# Tuning a minibinder against a YopX family protein

The target is a YopX family protein from Megamonas funiformis, possibly a single domain of it. The site consists of β-strands and nearby loops, which a 68-residue minibinder meets mainly through its second and third strands. All structures and binding outcomes here are computed, and none comes from an assay.

Target: MDKILFRAKEKKNNTWVYGSYIQKGDTHLILPKGQYRSKKIHLYTLGQYVTTDPYGHDVYEGDILNVDDEYLALVDFDNERRGFVLNSTTLNEPFEDSITEFYVGGNKYDNPELVEEIEKRE

Starting binder: MTVRITARDKDGNEIEVELPIDPDKPDKVIINAGDGIPVRLLIKPSPDDDGFTVDSDDEDIIVEIEVV

Computed backbone of the complex, before any changes:
């Protein structure tokens, strides 16, 4: 089963669309799976599929995870590791090495309050 | 103006997309769908009529274009 590799917010209505990412000059678009009409997107919201959580929900770059019911962490890309990591004020760990249980609790675009919670944690 | 582009790979995977294009200028389109290698297309107005031509940088990709 193929996973939908990209998501972003559509400019027209600011809702999430999932599909193939298309760049046309300075225009950025998502083509939803099974459709032929692409949607103009806010580029800063573009994120790549990372993995699927234990409850069957897909995890994308920019998601905020609840880890072990203990802390929140941002799913981010780390160029040095060539992979996705969990990023918080106290942790920057490879996704696979640091987690025994997690679920998607939100994302940094819809849930700026969760980002603030991560940043305030010490 | 809107065109419909169909791109097919050697394995039979296909993407079909409608895109707005400038009727008077070449357009460059990059499609990121699947394996992490983008498909790059150059779309140009046809010199012979009001249609368009499309070329891919990957010879294994078959592309077609239609004005809609």
């Amino acid at each position: 089963m193929d996973k939908i590799l990209f998501r972003a917010k559509e400019k027209k209505n600011n809702t999430w669309v999932y599909g193939s990412y298309i760049q046309k000059g300075d225009t950025h678009l998502i083509l939803p799976k099974g459709q032929y009409r692409s949607k103009k997107i806010h580029l800063y919201t573009l994120g790549q599929y990372v993995t699927t959580d234990p409850y069957g929900h897909d995890v994308y770059e920019g998601d905020i995870l609840n880890v072990d019911d203990e802390y929140l962490a941002l799913v981010d890309f780390d160029n040095e590791r060539r992979g996705f990591v969990l990023n918080s004020t106290t942790l920057n760990e490879p996704f696979e090495d640091s987690i025994t249980e997690f679920y998607v609790g939100g994302n940094k675009y819809d849930n700026p309050e969760l980002v603030e919670e991560i940043e305030k944690r010490e | 103006m809107t065109v419909r582009i169909t791109a097919r790979d050697k394995d039979g995977n296909e993407i079909e997309v409608e895109l707005p294009i400038d009727p008077d200028k070449p357009d460059k389109v990059i499609i990121n769908a699947g394996d992490g290698i983008p498909v790059r297309l150059l779309i140009k107005p046809s010199p012979d009529d009001d249609g368009f031509t499309v070329d891919s940088d990957d010879e294994d990709i078959i592309v077609e274009i239609e004005v809609v």

Each mutant is compared with the parent, the best design up to that point. Substitutions come in groups, so explanations are inferences.

## The Tyr36 loop and neighbouring strands

The first mutant combines E16S, E18D, P20D and I30L. Binder Glu16 grazes target Tyr36, while Glu18 pairs backbones with it and forms a salt bridge to target Arg37. Binder Pro20 and Ile30 make backbone hydrogen bonds to target Lys24 and Gln23, respectively.

On a quick pass, the set is predicted to help binding, and it becomes the parent. Binder Ser16 and Arg4 now rest against Tyr36, and Leu30 against Gln23. Closer packing may outweigh losing the salt bridge and a hydrogen bond from binder Asn32.

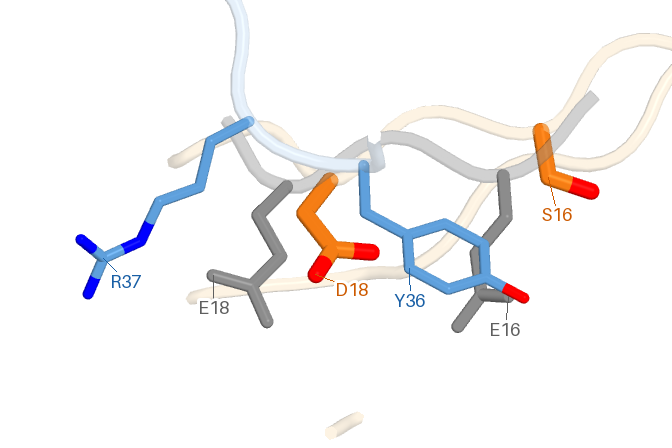
E18D and E16S near Tyr36 and Arg37, with old side chains gray, new ones orange and target residues blue. These views use one predicted model apiece and draw its polar contacts as dashes; some don't hold up in repeat predictions, and the text doesn't count them.

Next come R4N, D18E, A33V and D35E. Binder Arg4 and Asp18 lie against target Tyr36, Ala33 brushes target Phe6 and Ser20, and Asp35 has no steady partner. If these are applied, predicted binding goes down. Glu18 restores the salt bridge and Glu35 reaches target Leu5, but positions 4 and 18 lose their packing with Tyr36. Covering that ring may matter more than pairing charges.

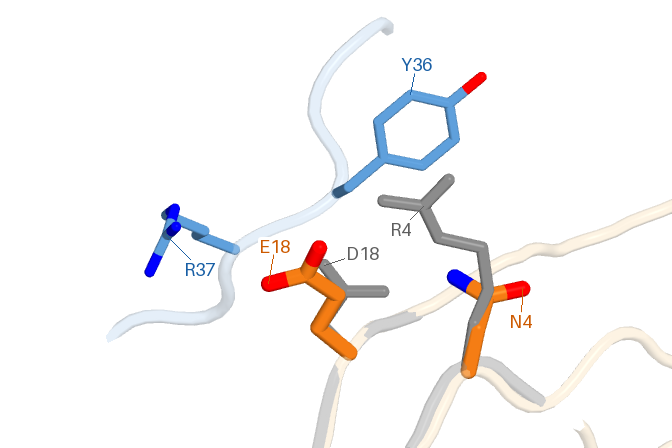
D18E and R4N beside target Tyr36 and Arg37.

In R4L, V17A, D27E and D35E, the binder changes Arg4 (on target Tyr36), Val17 (on target Ile22 and Leu31), Asp27 (salt-bridged to target Lys24) and the free Asp35. Binding-wise, the model has this mutant impaired. Glu27 keeps the bridge, but Leu4 only skims Tyr36 and Ala17 falls short of Ile22, probably leaving hydrophobic surface uncovered.

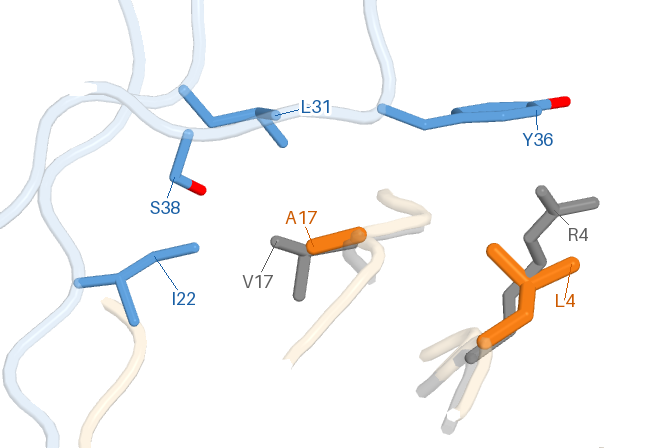
V17A and R4L with target Ile22, Leu31, Tyr36 and Ser38.

## The strand from Tyr21 to Lys24

Now take I15H, L30Y, N32V and D35N. Binder Ile15 touches target Leu31, Leu30 touches target Gln23, Asn32 lies against target Phe6 and Tyr21, and Asp35 is unengaged. If these are made, binding is predicted to be far poorer. No reliable complex emerges, so contacts cannot explain it, though polar histidine may suit Leu31 badly.

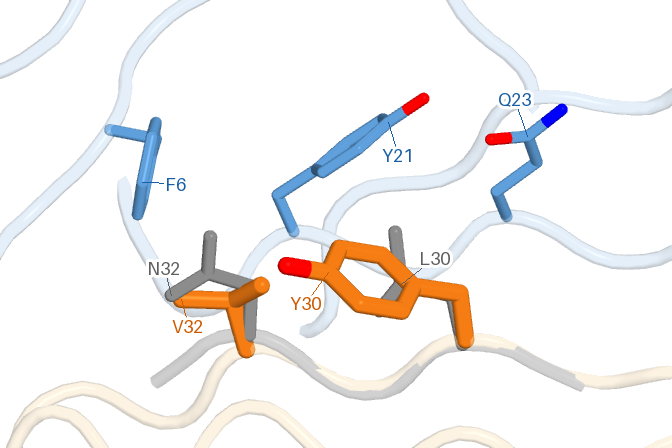
N32V and L30Y near target Phe6, Tyr21 and Gln23.

R4T, E14I, K28R and L30E alter binder Arg4 (on target Tyr36), the unengaged Glu14, Lys28 (backbone-paired with target Gly25) and Leu30 (on target Gln23). My guess from the model is that they weaken binding. Thr4 leaves Tyr36, Arg28 loses the Gly25 bond, and Glu30 holds Gln23 by backbone alone. Those losses apparently outweigh a regained hydrogen bond from binder Asn32.

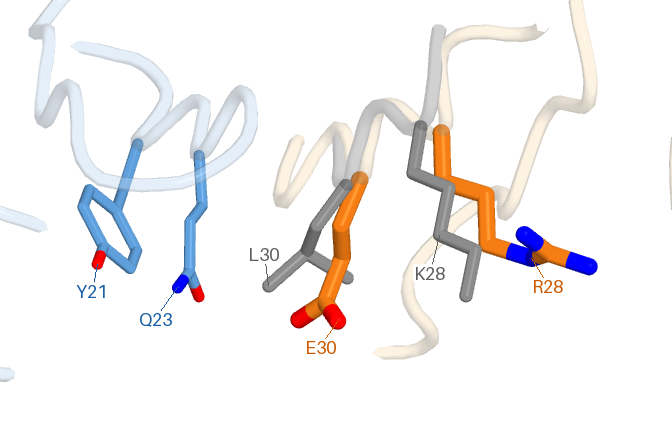
L30E and K28R with target Tyr21 and Gln23.

The next group is R4L, V17M, L19F and K28L. Binder Arg4 meets target Tyr36, Val17 meets target Ile22 and Leu31, Leu19 grazes Ile22 and target Leu29, and Lys28 pairs with target Gly25. A quick pass predicts badly hurt binding. The binder cannot be placed reliably; enlarging both 17 and 19 might overfill the hydrophobic patch.

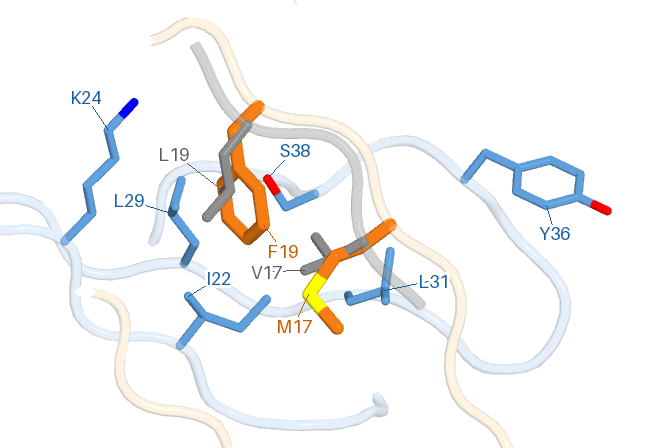
V17M and L19F among target Ile22, Lys24, Leu29 and Leu31.

With L19I, V29L and L30H, the changes fall on binder Leu19 (just reaching target Ile22), Val29 (against target Lys24) and Leu30 (against target Gln23). Apply these and computed binding drops. Ile19 gains Lys24 and Leu29 of the binder gains Ile22, while His30 stops packing against Gln23 and binder Ile21 leaves Lys24. With gains and losses mixed, the contacts give no clear cause.

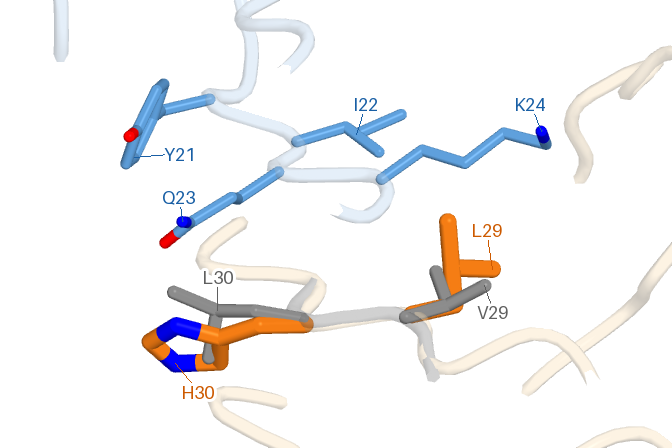
L30H and V29L along target Tyr21, Ile22, Gln23 and Lys24.

## Leu5, Phe6 and Lys24

Consider K28R, N32Q, G34P and D55E. Binder Lys28 pairs with target Gly25, Asn32 lies on target Phe6 and Tyr21, Gly34 brushes Phe6, and Asp55 makes no steady contact. Binding-wise, this mutant is predicted to be improved, and it becomes the parent. Arg28 and Gln32 preserve their predecessors' contacts, and Pro34 reaches target Leu5. That contact could help, as could a longer amide beside the aromatic rings.

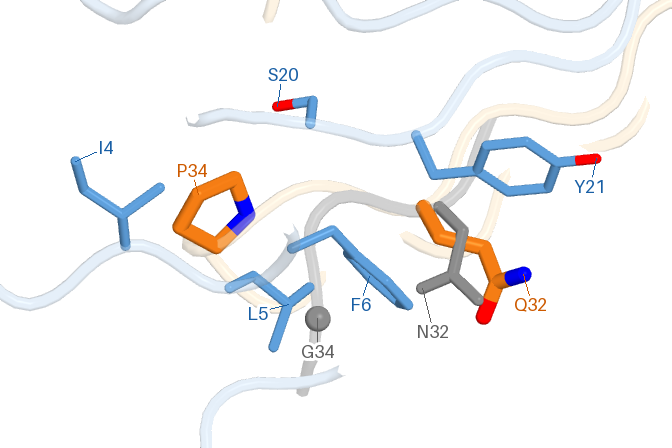
N32Q and G34P near target Leu5, Phe6 and Tyr21.

R4I, S16G, D18S and D27N replace binder Arg4, Ser16 and Asp18, all touching target Tyr36, and Asp27, salt-bridged to target Lys24. If they are made, binding is expected to be much poorer. No dependable pose results. Shortening the side chains around Tyr36 is a plausible cause, and glycine also tends to destabilize strands.

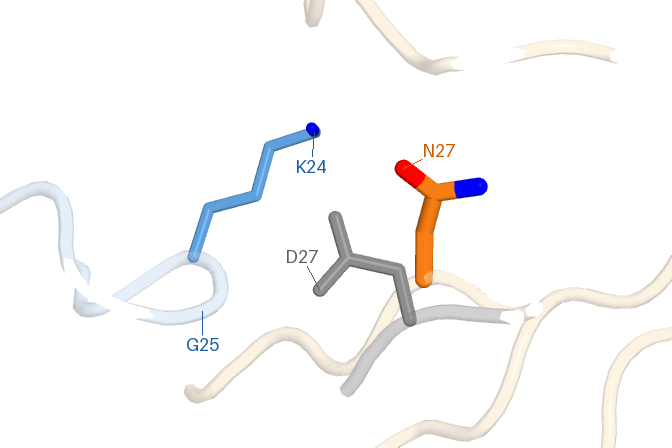
D27N, laid onto the parent's pose, beside target Lys24 and Gly25.

Next are I15V, I21L, D27E and D50G. Binder Ile15 touches target Leu31, Ile21 grazes target Lys24, Asp27 bonds to Lys24 and target Gly25, and Asp50 is unengaged. My reading of the prediction is that binding stays about the same, so the parent stands. Glu27 only leans on Lys24, Val15 loosens from Leu31, and binder Pro34 leaves target Leu5. These interactions may contribute little.

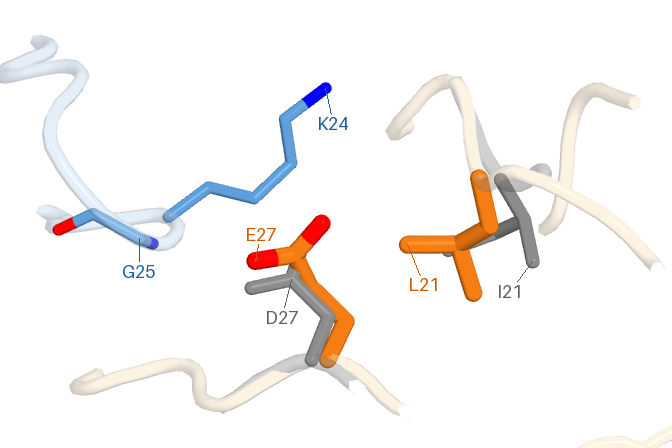
D27E and I21L near target Lys24 and Gly25.

S16V, L30Q, Q32N and P34G change binder Ser16 (on target Tyr36), Leu30 (paired with target Gln23), Gln32 (on target Phe6 and Tyr21) and Pro34 (on target Leu5). On a quick pass, predicted binding suffers. Asn32 adds a hydrogen bond to Tyr21, but Gly34 hardly reaches Leu5, and binder Leu19 and Asp27 stop packing against target Lys24. The lost packing may count for more.

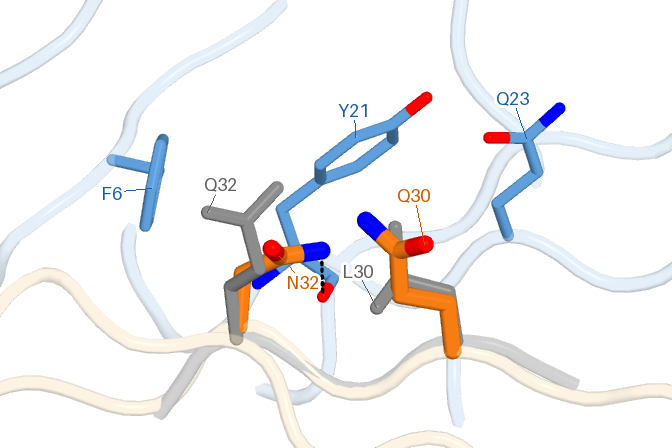
Q32N and L30Q with target Phe6, Tyr21 and Gln23.

Then come R4V, D18F, A33H and P34I. Binder Arg4 and Asp18 contact target Tyr36, Ala33 skims target Leu5 and Ser20, and Pro34 rests on Leu5. If these are applied, predicted binding falls sharply. Without a trustworthy pose the cause is open, though rings at 18 and 33 may be too bulky.

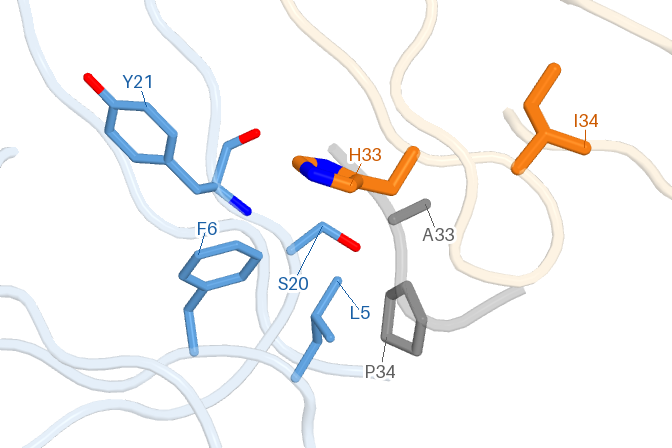
A33H and P34I, laid onto the parent's pose, near target Leu5, Phe6, Ser20 and Tyr21.

D27E, P34G and P38N replace binder Asp27 (bonded to target Lys24 and Gly25), Pro34 (on target Leu5) and Pro38 (no steady contact). Binding-wise, the model rates the mutant improved, making it the parent. Glu27 keeps only its packing against Lys24, Gly34 just brushes Leu5, and binder Leu19 settles onto target Ile22. Removing prolines may let the strands seat better, though the contacts explain little. Neither the salt bridge nor Pro34 appears essential.

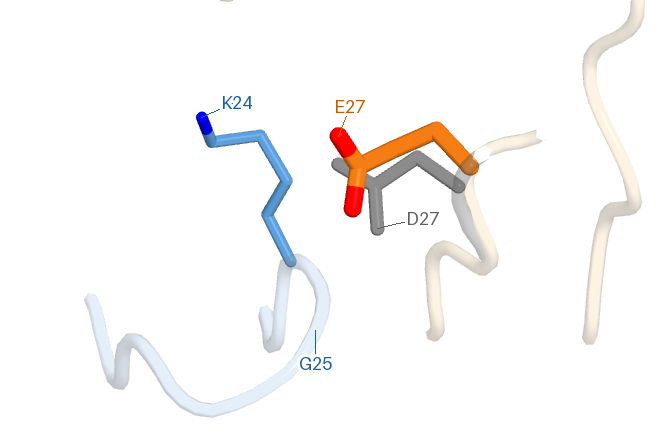
D27E beside target Lys24 and Gly25.

## The aromatic flanks and the Ile22 patch

I15M, D18W and Q32N alter binder Ile15 (on target Leu31), Asp18 (on target Tyr36) and Gln32 (on target Phe6 and Tyr21). If they are made, modelled binding is far poorer. Trp18 touches Tyr36 and target Arg37, but binder Arg4 loses Tyr36, perhaps crowded out. Met15 loosens from Leu31 and Asn32 stops packing against Tyr21, so both flanks appear to suffer.

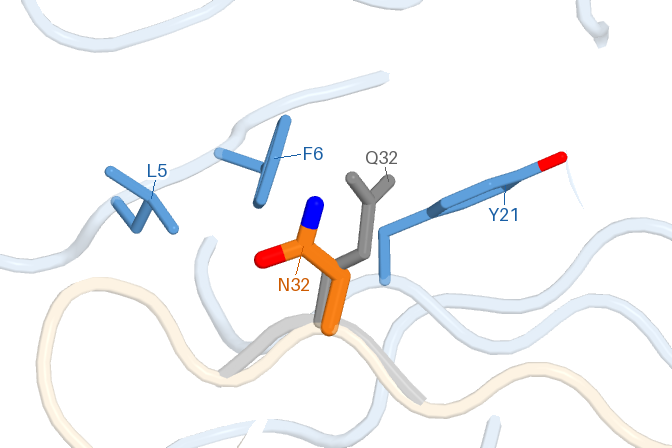
Q32N near target Leu5, Phe6 and Tyr21.

In R4I, S16E and L19H, the old binder residues are Arg4 and Ser16, on target Tyr36, and Leu19, on target Ile22. My guess from the prediction is that binding weakens greatly. No credible complex forms to show why, though histidine would bring polar atoms into a greasy patch.

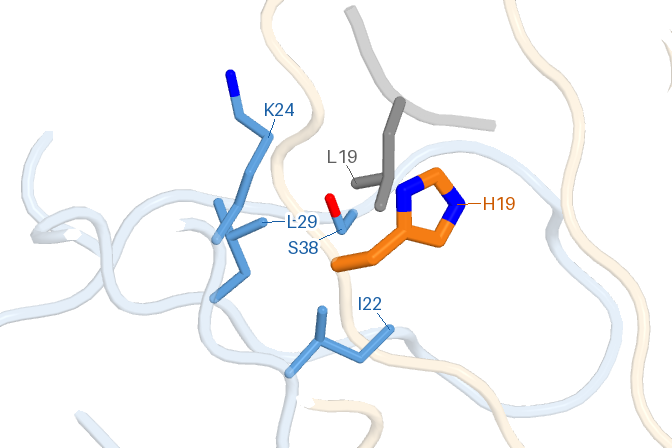
L19H, laid onto the parent's pose, among target Ile22, Lys24, Leu29 and Ser38.

Take I21A, V29M and A33E. Binder Ile21 grazes target Lys24, Val29 lies against it, and Ala33 skims target Leu5 and Ser20. A quick pass predicts a large loss of binding. Met29 keeps Lys24, Glu33 hydrogen-bonds to Ser20 and binder Glu27 gains a salt bridge to Lys24, yet binder Leu19 leaves target Ile22. Polar gains seem a poor trade for hydrophobic contact.

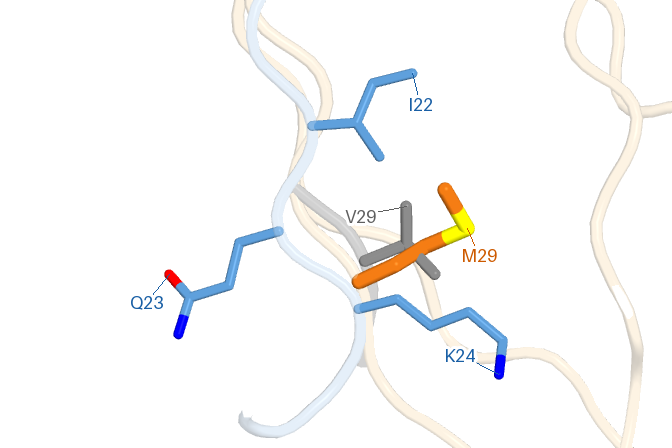
V29M beside target Ile22, Gln23 and Lys24.

D18E, L19I, L30M and I31V change binder Asp18 (on target Tyr36), Leu19 (on target Ile22), Leu30 (paired with target Gln23) and Ile31 (grazing target Tyr21 and Ile22). Apply them and predicted binding declines. Met30 and Val31 gain packing, but Ile19 loses Ile22, binder Glu27 slips off target Lys24, and binder Arg28 loses its bond to target Gly25. That end of the strand pairing may be fraying.

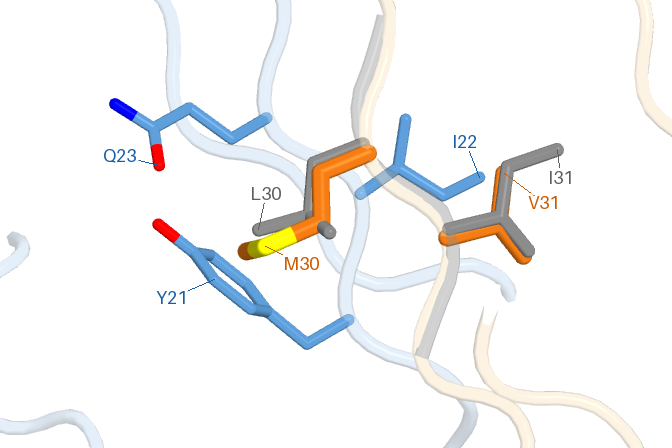
L30M and I31V along target Tyr21, Ile22 and Gln23.

R4M, I15L, L19F and L30T replace binder Arg4, Ile15, Leu19 and Leu30, which meet target Tyr36, Leu31, Ile22 and Gln23, respectively. Binding-wise, the mutant is computed to be impaired. Those contacts all survive, and Phe19 adds target Lys24 and Leu29, so the contacts do not explain the decline.

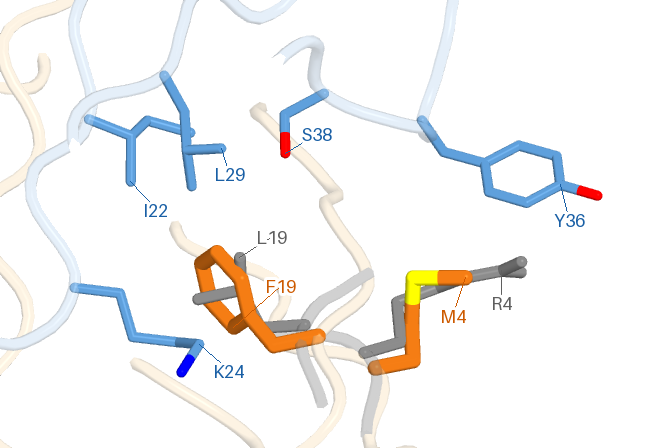
L19F and R4M with target Ile22, Lys24, Leu29 and Tyr36.

## What this target wants

The best design is the D27E, P34G, P38N mutant, which also inherits E16S, E18D, P20D, K28R, I30L, N32Q and D55E. It has a confidently modelled interface and is predicted to bind far better than the start.

Final binder: MTVRITARDKDGNEISVDLDIDPDKPERVLIQAGDGINVRLLIKPSPDDDGFTVESDDEDIIVEIEVV

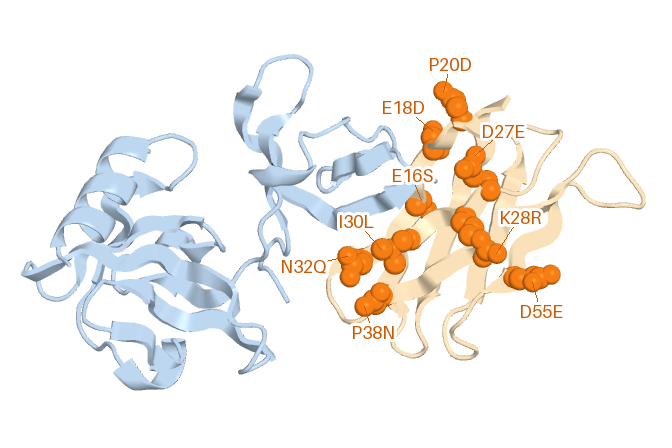
The final complex, with the target pale blue, the binder pale orange and side chains that differ from the start as orange spheres.

The predictions favor backbone pairing from binder positions 28, 30 and 32 to target Gly25, Gln23 and Tyr21, and from 18 to target Tyr36. Around Tyr36, they favor long Arg4 with compact Ser16 and Asp18. Target Ile22 and Leu31 suit medium aliphatic side chains, supplied by binder Ile15, Val17 and Leu19. Binder Glu27 and Val29 lie against target Lys24, and the long amide of binder Gln32 covers target Phe6 and Tyr21.

Although no substitution is tested alone, the predictions argue against replacing binder Arg4 or Leu30, putting rings at 18 or 19, enlarging Ala33, and trading packing for a salt bridge.